# Reading the interface of a minibinder for a DUF433 protein

The target is a DUF433 domain-containing protein.

Target sequence: MSAPAIAGYRYITSVPEISGGRPIIRGTRTPVKTIVGYYKMGLSVEEILEGLPHLTPAQVYEALSYYHDHQAEIERDIEESRVERLIERYGLEVTADGRIVAQEDRES

Starting binder sequence: MSYIEKIKKRMGDFSFLIFGRSIGEEELLELEPKDKPMSISVSAILNAAKKFLKKAIKRVAKSEEEEKENIKELEEAMEKEKEDFLKRFVQ

Backbone model:
Amino acid sequence: MSAPAIAGYRYITSVPEISGGRPIIRGTRTPVKTIVGYYKMGLSVEEILEGLPHLTPAQVYEALSYYHDHQAEIERDIEESRVERLIERYGLEVTADGRIVAQEDRES
Amino acid sequence: MSYIEKIKKRMGDFSFLIFGRSIGEEELLELEPKDKPMSISVSAILNAAKKFLKKAIKRVAKSEEEEKENIKELEEAMEKEKEDFLKRFVQ
């Protein structure tokens, strides 16, 4: 637990070098948006923990509580993580075989 | 209401591509073109989401037949999303 939790939360923190400073579970690299993604897909807390076995139920429930009090923030975090947004932001290419590639030495 | 319909209803503006990127490691969640030449398969992103949703389907299905039907629906929805994505971005 290297960083203090956000006020009012036991398990939620923000660290600049992790997930671009987005809310994460304290002591992990797991963003709140990742837990919320599972939740929005209809997974139970038990199923979320199966996919993220380093977490506890208390951490998952608090991430969901954080989401419900900060919906606009977390939904923005999820939206900014969309593949379409990353393609636009970084000028990425999608090849015919379905690979997303970085633009570095390509000459048109 | 099938399991897939329940998932789609809860997804709202989110897609399987968003979900796939939200599950994985940091290298799956972001592309950084300036320091690392990297590529990420759209199929790999979708398979990450599919892996976990299949587990949920197996747990909640009331019969083996319902499980098979729900898995089929999931795979069809994800293939359609892949096709729609590639149509938008592949030249």

Every structure and outcome here is a computed prediction, and none has been measured in a lab.

## The strand and its approaches

What does p.Pro33Arg, in the binder's third helix, do to the starting design?

Computed binding stays about level. The proline rests against target Tyr90, whereas the arginine finds no lasting partner. The binder also shifts, bringing its Leu31 to target Val101 and taking its Phe85 away from target Glu84. The proline contact seems dispensable, and the starting sequence remains the working design.

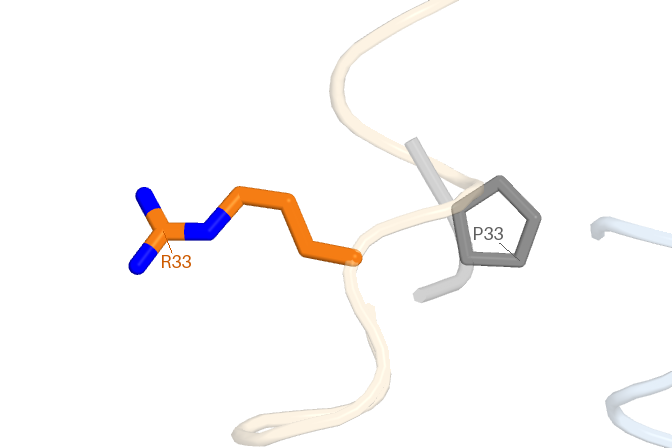
The site of p.Pro33Arg, with the old binder laid onto the new pose, the old side chain gray and the new one orange; target residues, blue in close-ups, are too distant to appear. In every panel, a dashed line is a polar contact in that particular model; the discussion ignores those that don't recur across predictions.

How does the binder's strand respond to p.Ser39Pro?

Computed binding goes down, and the mutation is dropped. Ser39 hydrogen-bonds to target Arg99 and sits between residues whose backbones pair with a target strand. The variant cannot be placed reliably on the target. Proline lacks both a hydroxyl and a backbone NH, and its ring restricts the backbone, so it probably disturbs the pairing as well as removing serine's bond.

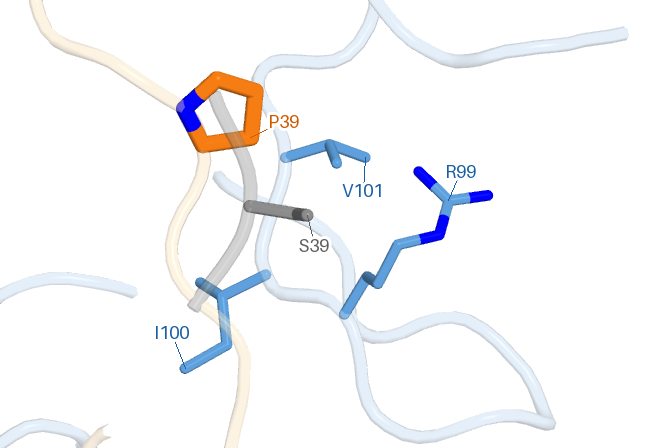
The mutation p.Ser39Pro beside target Arg99, Ile100 and Val101.

Does moving a side-chain branch matter in p.Ile23Leu, in the loop after the second helix?

Computed binding hardly moves, so the working design keeps isoleucine. Ile23 only grazes target Thr34, and leucine holds no consistent contact, which suggests little is at stake. Binder Pro37 reaches target Glu104 and binder Ala56 reaches target Leu43, without evident benefit.

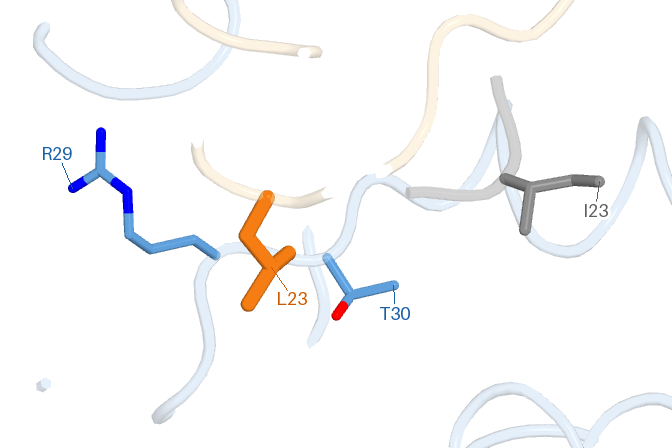
The mutation p.Ile23Leu near target Arg29 and Thr30, with the old binder laid onto the new pose.

## Along the target helix from Val83 to Tyr90

What follows from p.Phe85Arg in the binder's fifth helix?

Computed binding goes down. Phe85 lies against target Val83, Glu84, Ile87 and Val94, a mostly nonpolar patch, and with arginine no dependable arrangement of the complex emerges. The likely cost is putting a charge where an aromatic ring covers hydrophobic side chains. Phenylalanine stays.

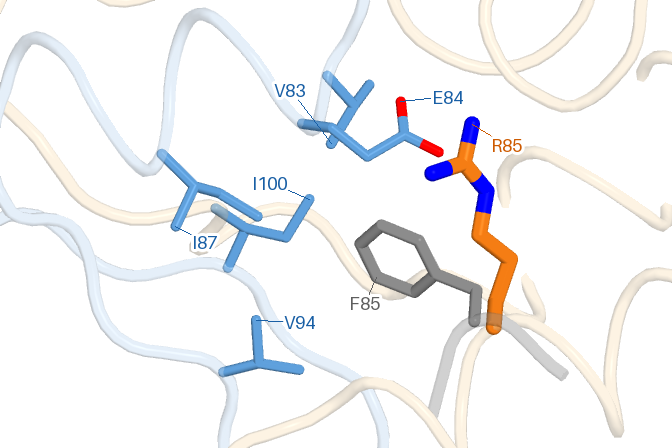
The p.Phe85Arg variant laid onto the earlier pose, among target Val83, Glu84, Ile87, Val94 and Ile100.

What happens when p.Ile18Asp puts an acid in the binder's second helix?

Computed binding goes up sharply. Isoleucine simply leans on target Arg82. Aspartate preserves that contact, forms a salt bridge with the arginine and accepts a hydrogen bond from the backbone of target Val83. A short carboxylate appears well matched to a site offering both a positive charge and a backbone NH.

Nearby, the backbone of binder Asp13 gains a hydrogen bond to target Arg82, though binder Arg21 comes close to the similarly charged target Lys33. This variant becomes the working design.

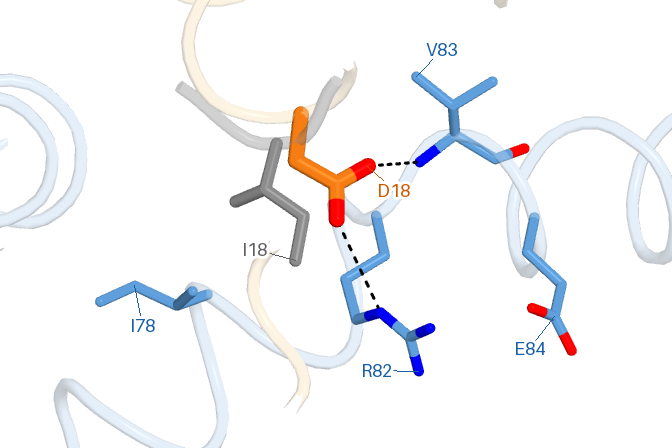
The mutation p.Ile18Asp with target Ile78, Arg82, Val83 and Glu84.

And what of p.Glu32Ile, which takes an acid out of the third helix?

Computed binding goes up, and Ile32 is carried forward with Asp18. Both the old and new side chains touch target Tyr90, but a branched hydrocarbon is plausibly a better neighbor for that ring than a carboxylate. Other contacts rearrange too: binder Ser39 meets target Val101 and binder Leu53 meets target Leu43, while binder Leu31 leaves target Leu86.

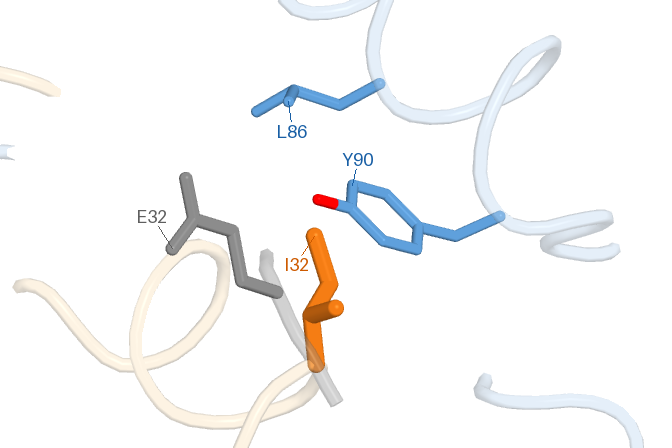
The mutation p.Glu32Ile next to target Leu86 and Tyr90.

## The strand and the helical faces

Does p.Met38Phe, in the binder's strand, change anything?

Computed binding is essentially unchanged. In the working design, Met38 only brushes target Ile100, Val101 and Ala102. Phenylalanine settles against target Leu92 and Ala102 and pairs its backbone with the latter, but binder Ser39 loses its contact with target Val101. A closer local fit need not improve the whole, and the mutation is not adopted.

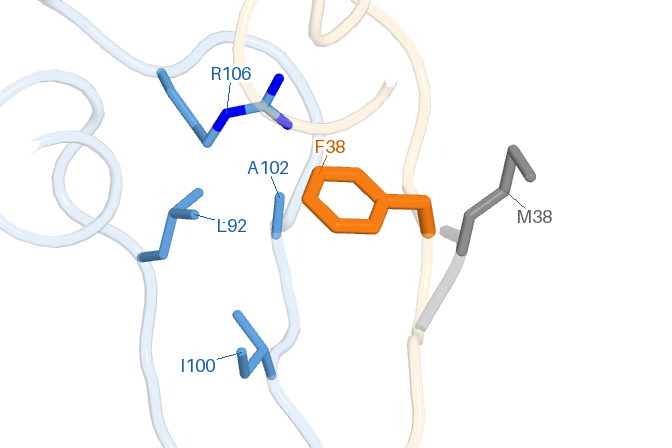
The mutation p.Met38Phe with target Leu92, Ile100, Ala102 and Arg106.

How do p.Arg10Lys in the first helix, p.Ser39Thr in the strand and p.Phe85Tyr in the fifth helix fare together?

Computed binding goes down steeply, and none is kept. Lys10 stays against target Tyr39 and Lys40 but lacks arginine's hydrogen bond to the Tyr39 backbone. Thr39 retains the bond to target Arg99 while losing touch with Val101. Tyr85 still meets target Val83 and Ile87, but no longer Val94. Each conservative swap gives something up, and the loss cannot be assigned to any one.

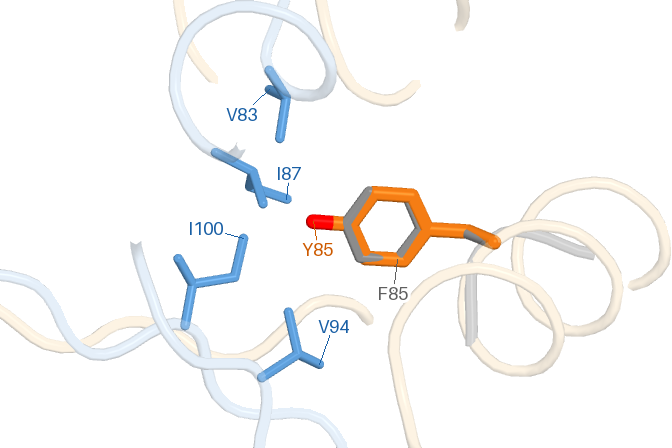
The mutation p.Phe85Tyr among target Val83, Ile87, Val94 and Ile100.

## Around target Met41 and Arg82

What does a larger ring do in p.Phe19Trp, on the binder's second helix?

Computed binding goes down by a wide margin. Phe19 sits against target Gly37, Tyr38, Met41 and Leu43. Tryptophan keeps these neighbors and adds a hydrogen bond to the Gly37 backbone. However, binder Tyr3 and Arg10 lose their bonds to the backbones of target Met41 and Tyr39, respectively. The extra bulk may unseat the first helix, and Phe19 is retained.

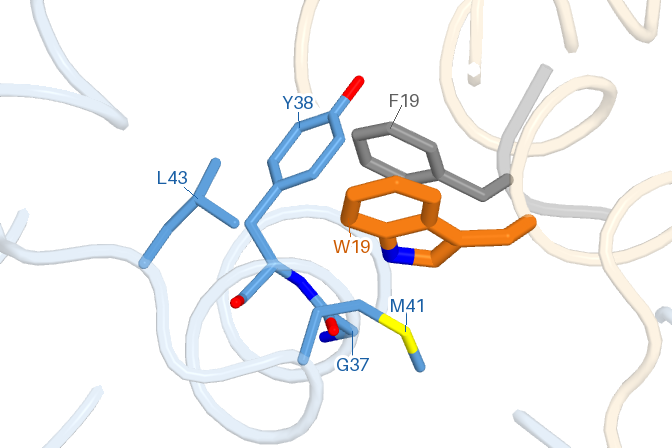
The mutation p.Phe19Trp against target Gly37, Tyr38, Met41 and Leu43.

One position earlier, what is the effect of p.Asp18Pro?

Computed binding goes far down, so aspartate stays. Proline merely skims target Ser81, Arg82 and Val83, with neither the salt bridge nor the hydrogen bond. It may also strain the helix, but the advantage of aspartate over isoleucine already suggests that these polar interactions matter.

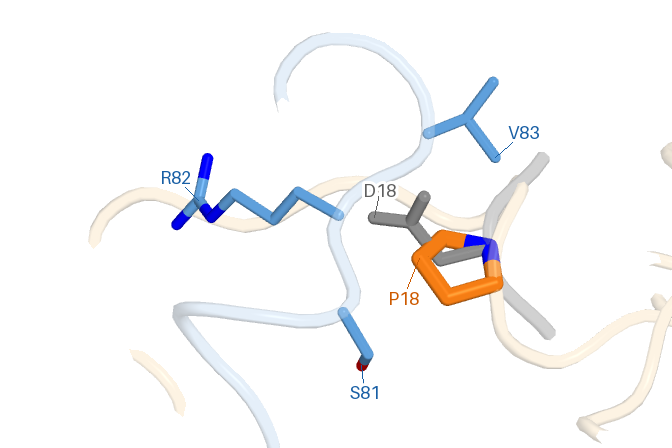
The mutation p.Asp18Pro beside target Ser81, Arg82 and Val83.

How does the first helix take p.Arg10Val?

Computed binding goes down heavily, and the variant is set aside. Arg10 lies along target Tyr39 and Lys40, bonding to the former's backbone through its side chain and to the latter through its own backbone. Valine just touches Lys40. Since lysine also misses the Tyr39 bond, the site probably favors arginine's guanidinium group as well as its reach.

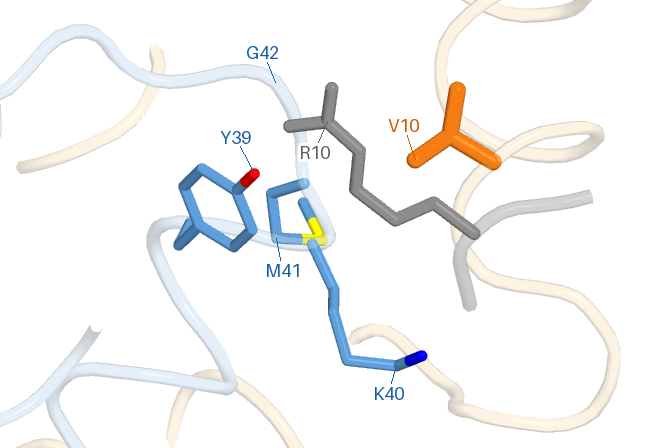
The mutation p.Arg10Val with target Tyr39, Lys40, Met41 and Gly42.

What comes of removing a positive charge from the second helix with p.Arg21Ile?

Computed binding goes down a long way. Arg21 sits near target Lys33, a potential repulsion, but also lies against target Val83 and Leu86. Isoleucine reaches only Val83. The binder's first helix suffers too, as Tyr3 and Arg10 lose hydrogen bonds and Ile7 leaves target Met41. Arginine's long side chain may be worth more than the nearby charge costs, and it stays.

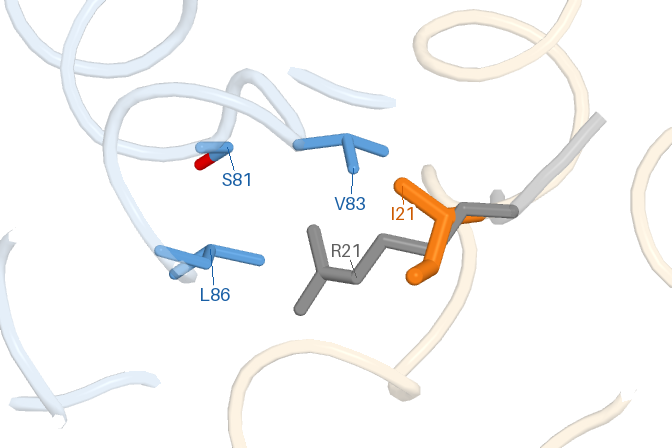
The mutation p.Arg21Ile near target Ser81, Val83 and Leu86.

## Across the binder's helices

What results from combining p.Asp18His in the second helix, p.Ile23Leu in the following loop and p.Phe52Arg in the fourth helix?

Computed binding goes down greatly, leaving the working design as it is. His18 touches target Ser81 and Arg82 without aspartate's polar bonds. Leu23 lacks the contact that Ile23 now makes with target Tyr38. Arg52 keeps target Tyr38 but gives up phenylalanine's contacts with Leu43 and Gly51. Earlier variants make the loss of Asp18 a likely contributor, although this one cannot separate the effects.

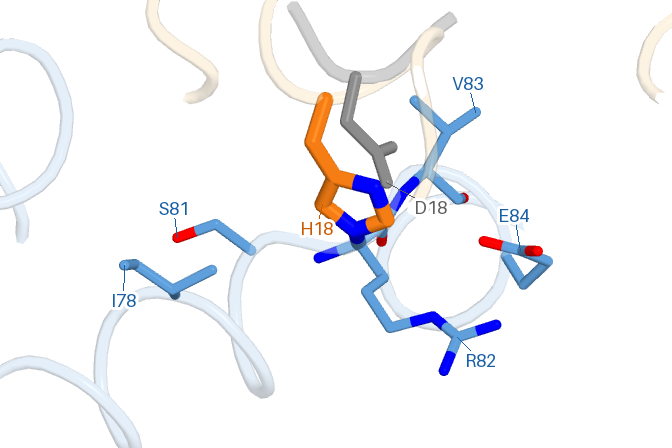
The mutation p.Asp18His with target Ile78, Ser81, Arg82, Val83 and Glu84.

Where do p.Asp18Gly, p.Leu53Met and p.Phe89His, in the second, fourth and fifth helices, leave the design?

Computed binding again goes down sharply, and all three are discarded. Gly18 has no carboxylate and scarcely reaches target Arg82. Met53 holds on to target Met41 but loses Leu43. His89 meets only target Val94, whereas phenylalanine also covers Glu84 and Ile87. Lost charge pairing and thinner nonpolar contact may both contribute.

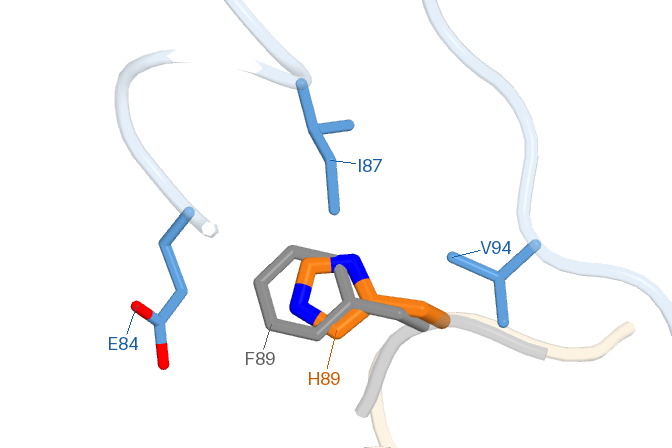
The mutation p.Phe89His beside target Glu84, Ile87 and Val94.

What is the joint effect of p.Pro33Glu in the third helix, p.Met38Phe in the strand and p.Ala56His in the fourth helix?

Computed binding goes up, and all three enter the working design. Pro33 has no stable partner by this stage, while Glu33 forms a salt bridge with target Arg22 and rests on Tyr90. Phe38 replaces methionine's glancing contacts with a close fit against target Leu92, Ile100, Val101 and Ala102, plus backbone pairing to Ala102. Ala56 hardly reaches target Leu43 and Glu47, but His56 contacts both and hydrogen-bonds to the glutamate.

No single mutation can take the credit. Phe38 alone makes little difference, which suggests that the gain needs at least one of the others.

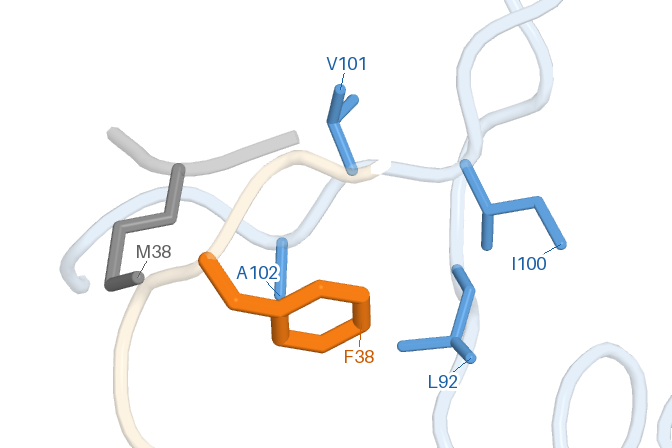
The mutation p.Met38Phe with target Leu92, Ile100, Val101 and Ala102.

What happens with p.Arg10Glu, p.Phe16Ile and p.Leu29Phe, in the first, second and third helices?

Computed binding goes down steeply, and the variant is not kept. Glu10 bonds to target Lys40 through its backbone, but its carboxylate cannot replace arginine as a donor to the backbone of target Tyr39. Ile16 makes only faint contact with target Met41, where phenylalanine fits closely. Phe29 meets target Gly20 instead of Leu86. The loss of Arg10 is a plausible cause, given the valine variant, but the other mutations may share responsibility.

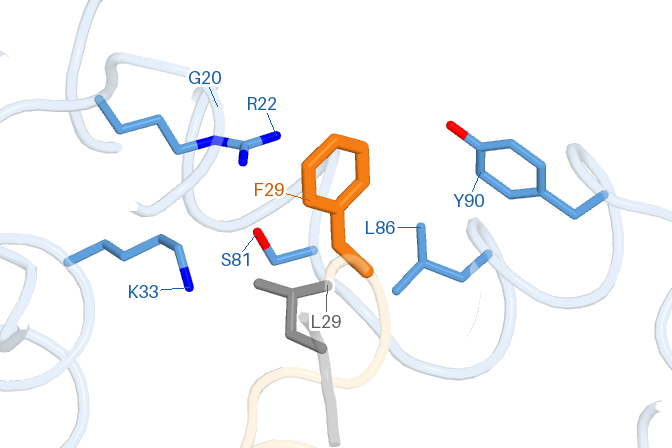
The mutation p.Leu29Phe with target Gly20, Arg22, Lys33, Ser81, Leu86 and Tyr90.

## The interface as a whole

The best design overall carries p.Ile18Asp, p.Glu32Ile, p.Pro33Glu, p.Met38Phe and p.Ala56His. Its computed binding is far above that of the starting design, and its interface is predicted with confidence.

Its sequence: MSYIEKIKKRMGDFSFLDFGRSIGEEELLELIEKDKPFSISVSAILNAAKKFLKKHIKRVAKSEEEEKENIKELEEAMEKEKEDFLKRFVQ

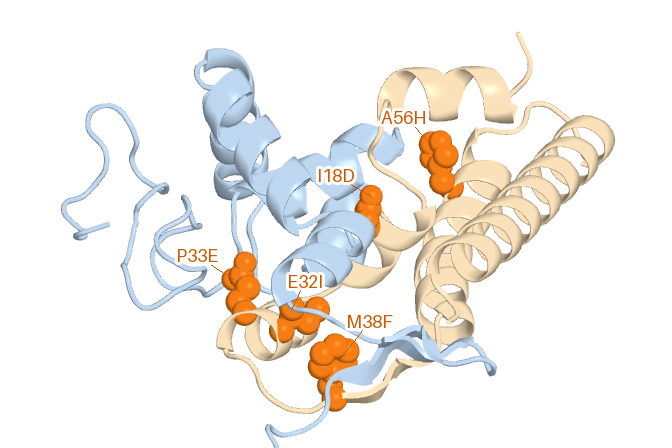
The whole complex, with the target pale blue, the binder pale orange and side chains that differ from the start as orange spheres.

The predictions favor a binder with precisely placed polar groups. The clearest is aspartate at binder position 18, which engages target Arg82 and the Val83 backbone. They also favor arginine at binder position 10, reaching the backbone of target Tyr39, and at 21, lying along target Val83 despite a like charge nearby.

On the nonpolar surfaces, they favor phenylalanine at binder position 19 against target Gly37, Tyr38 and Met41, phenylalanine at 85 over target Val83, Ile87 and Val94, and isoleucine at 32 beside target Tyr90. Binder residues 38 to 40 should remain able to pair with the target strand. Binder Glu33, Phe38 and His56 are favored as a set, and support for keeping Phe16, Phe52 and Phe89 likewise comes only from combined mutations.

The changes to avoid in the binder, according to these predictions, are proline at 18 or 39, loss of the acid at 18, short hydrophobic replacements for Arg10 or Arg21, tryptophan at 19 and arginine at 85.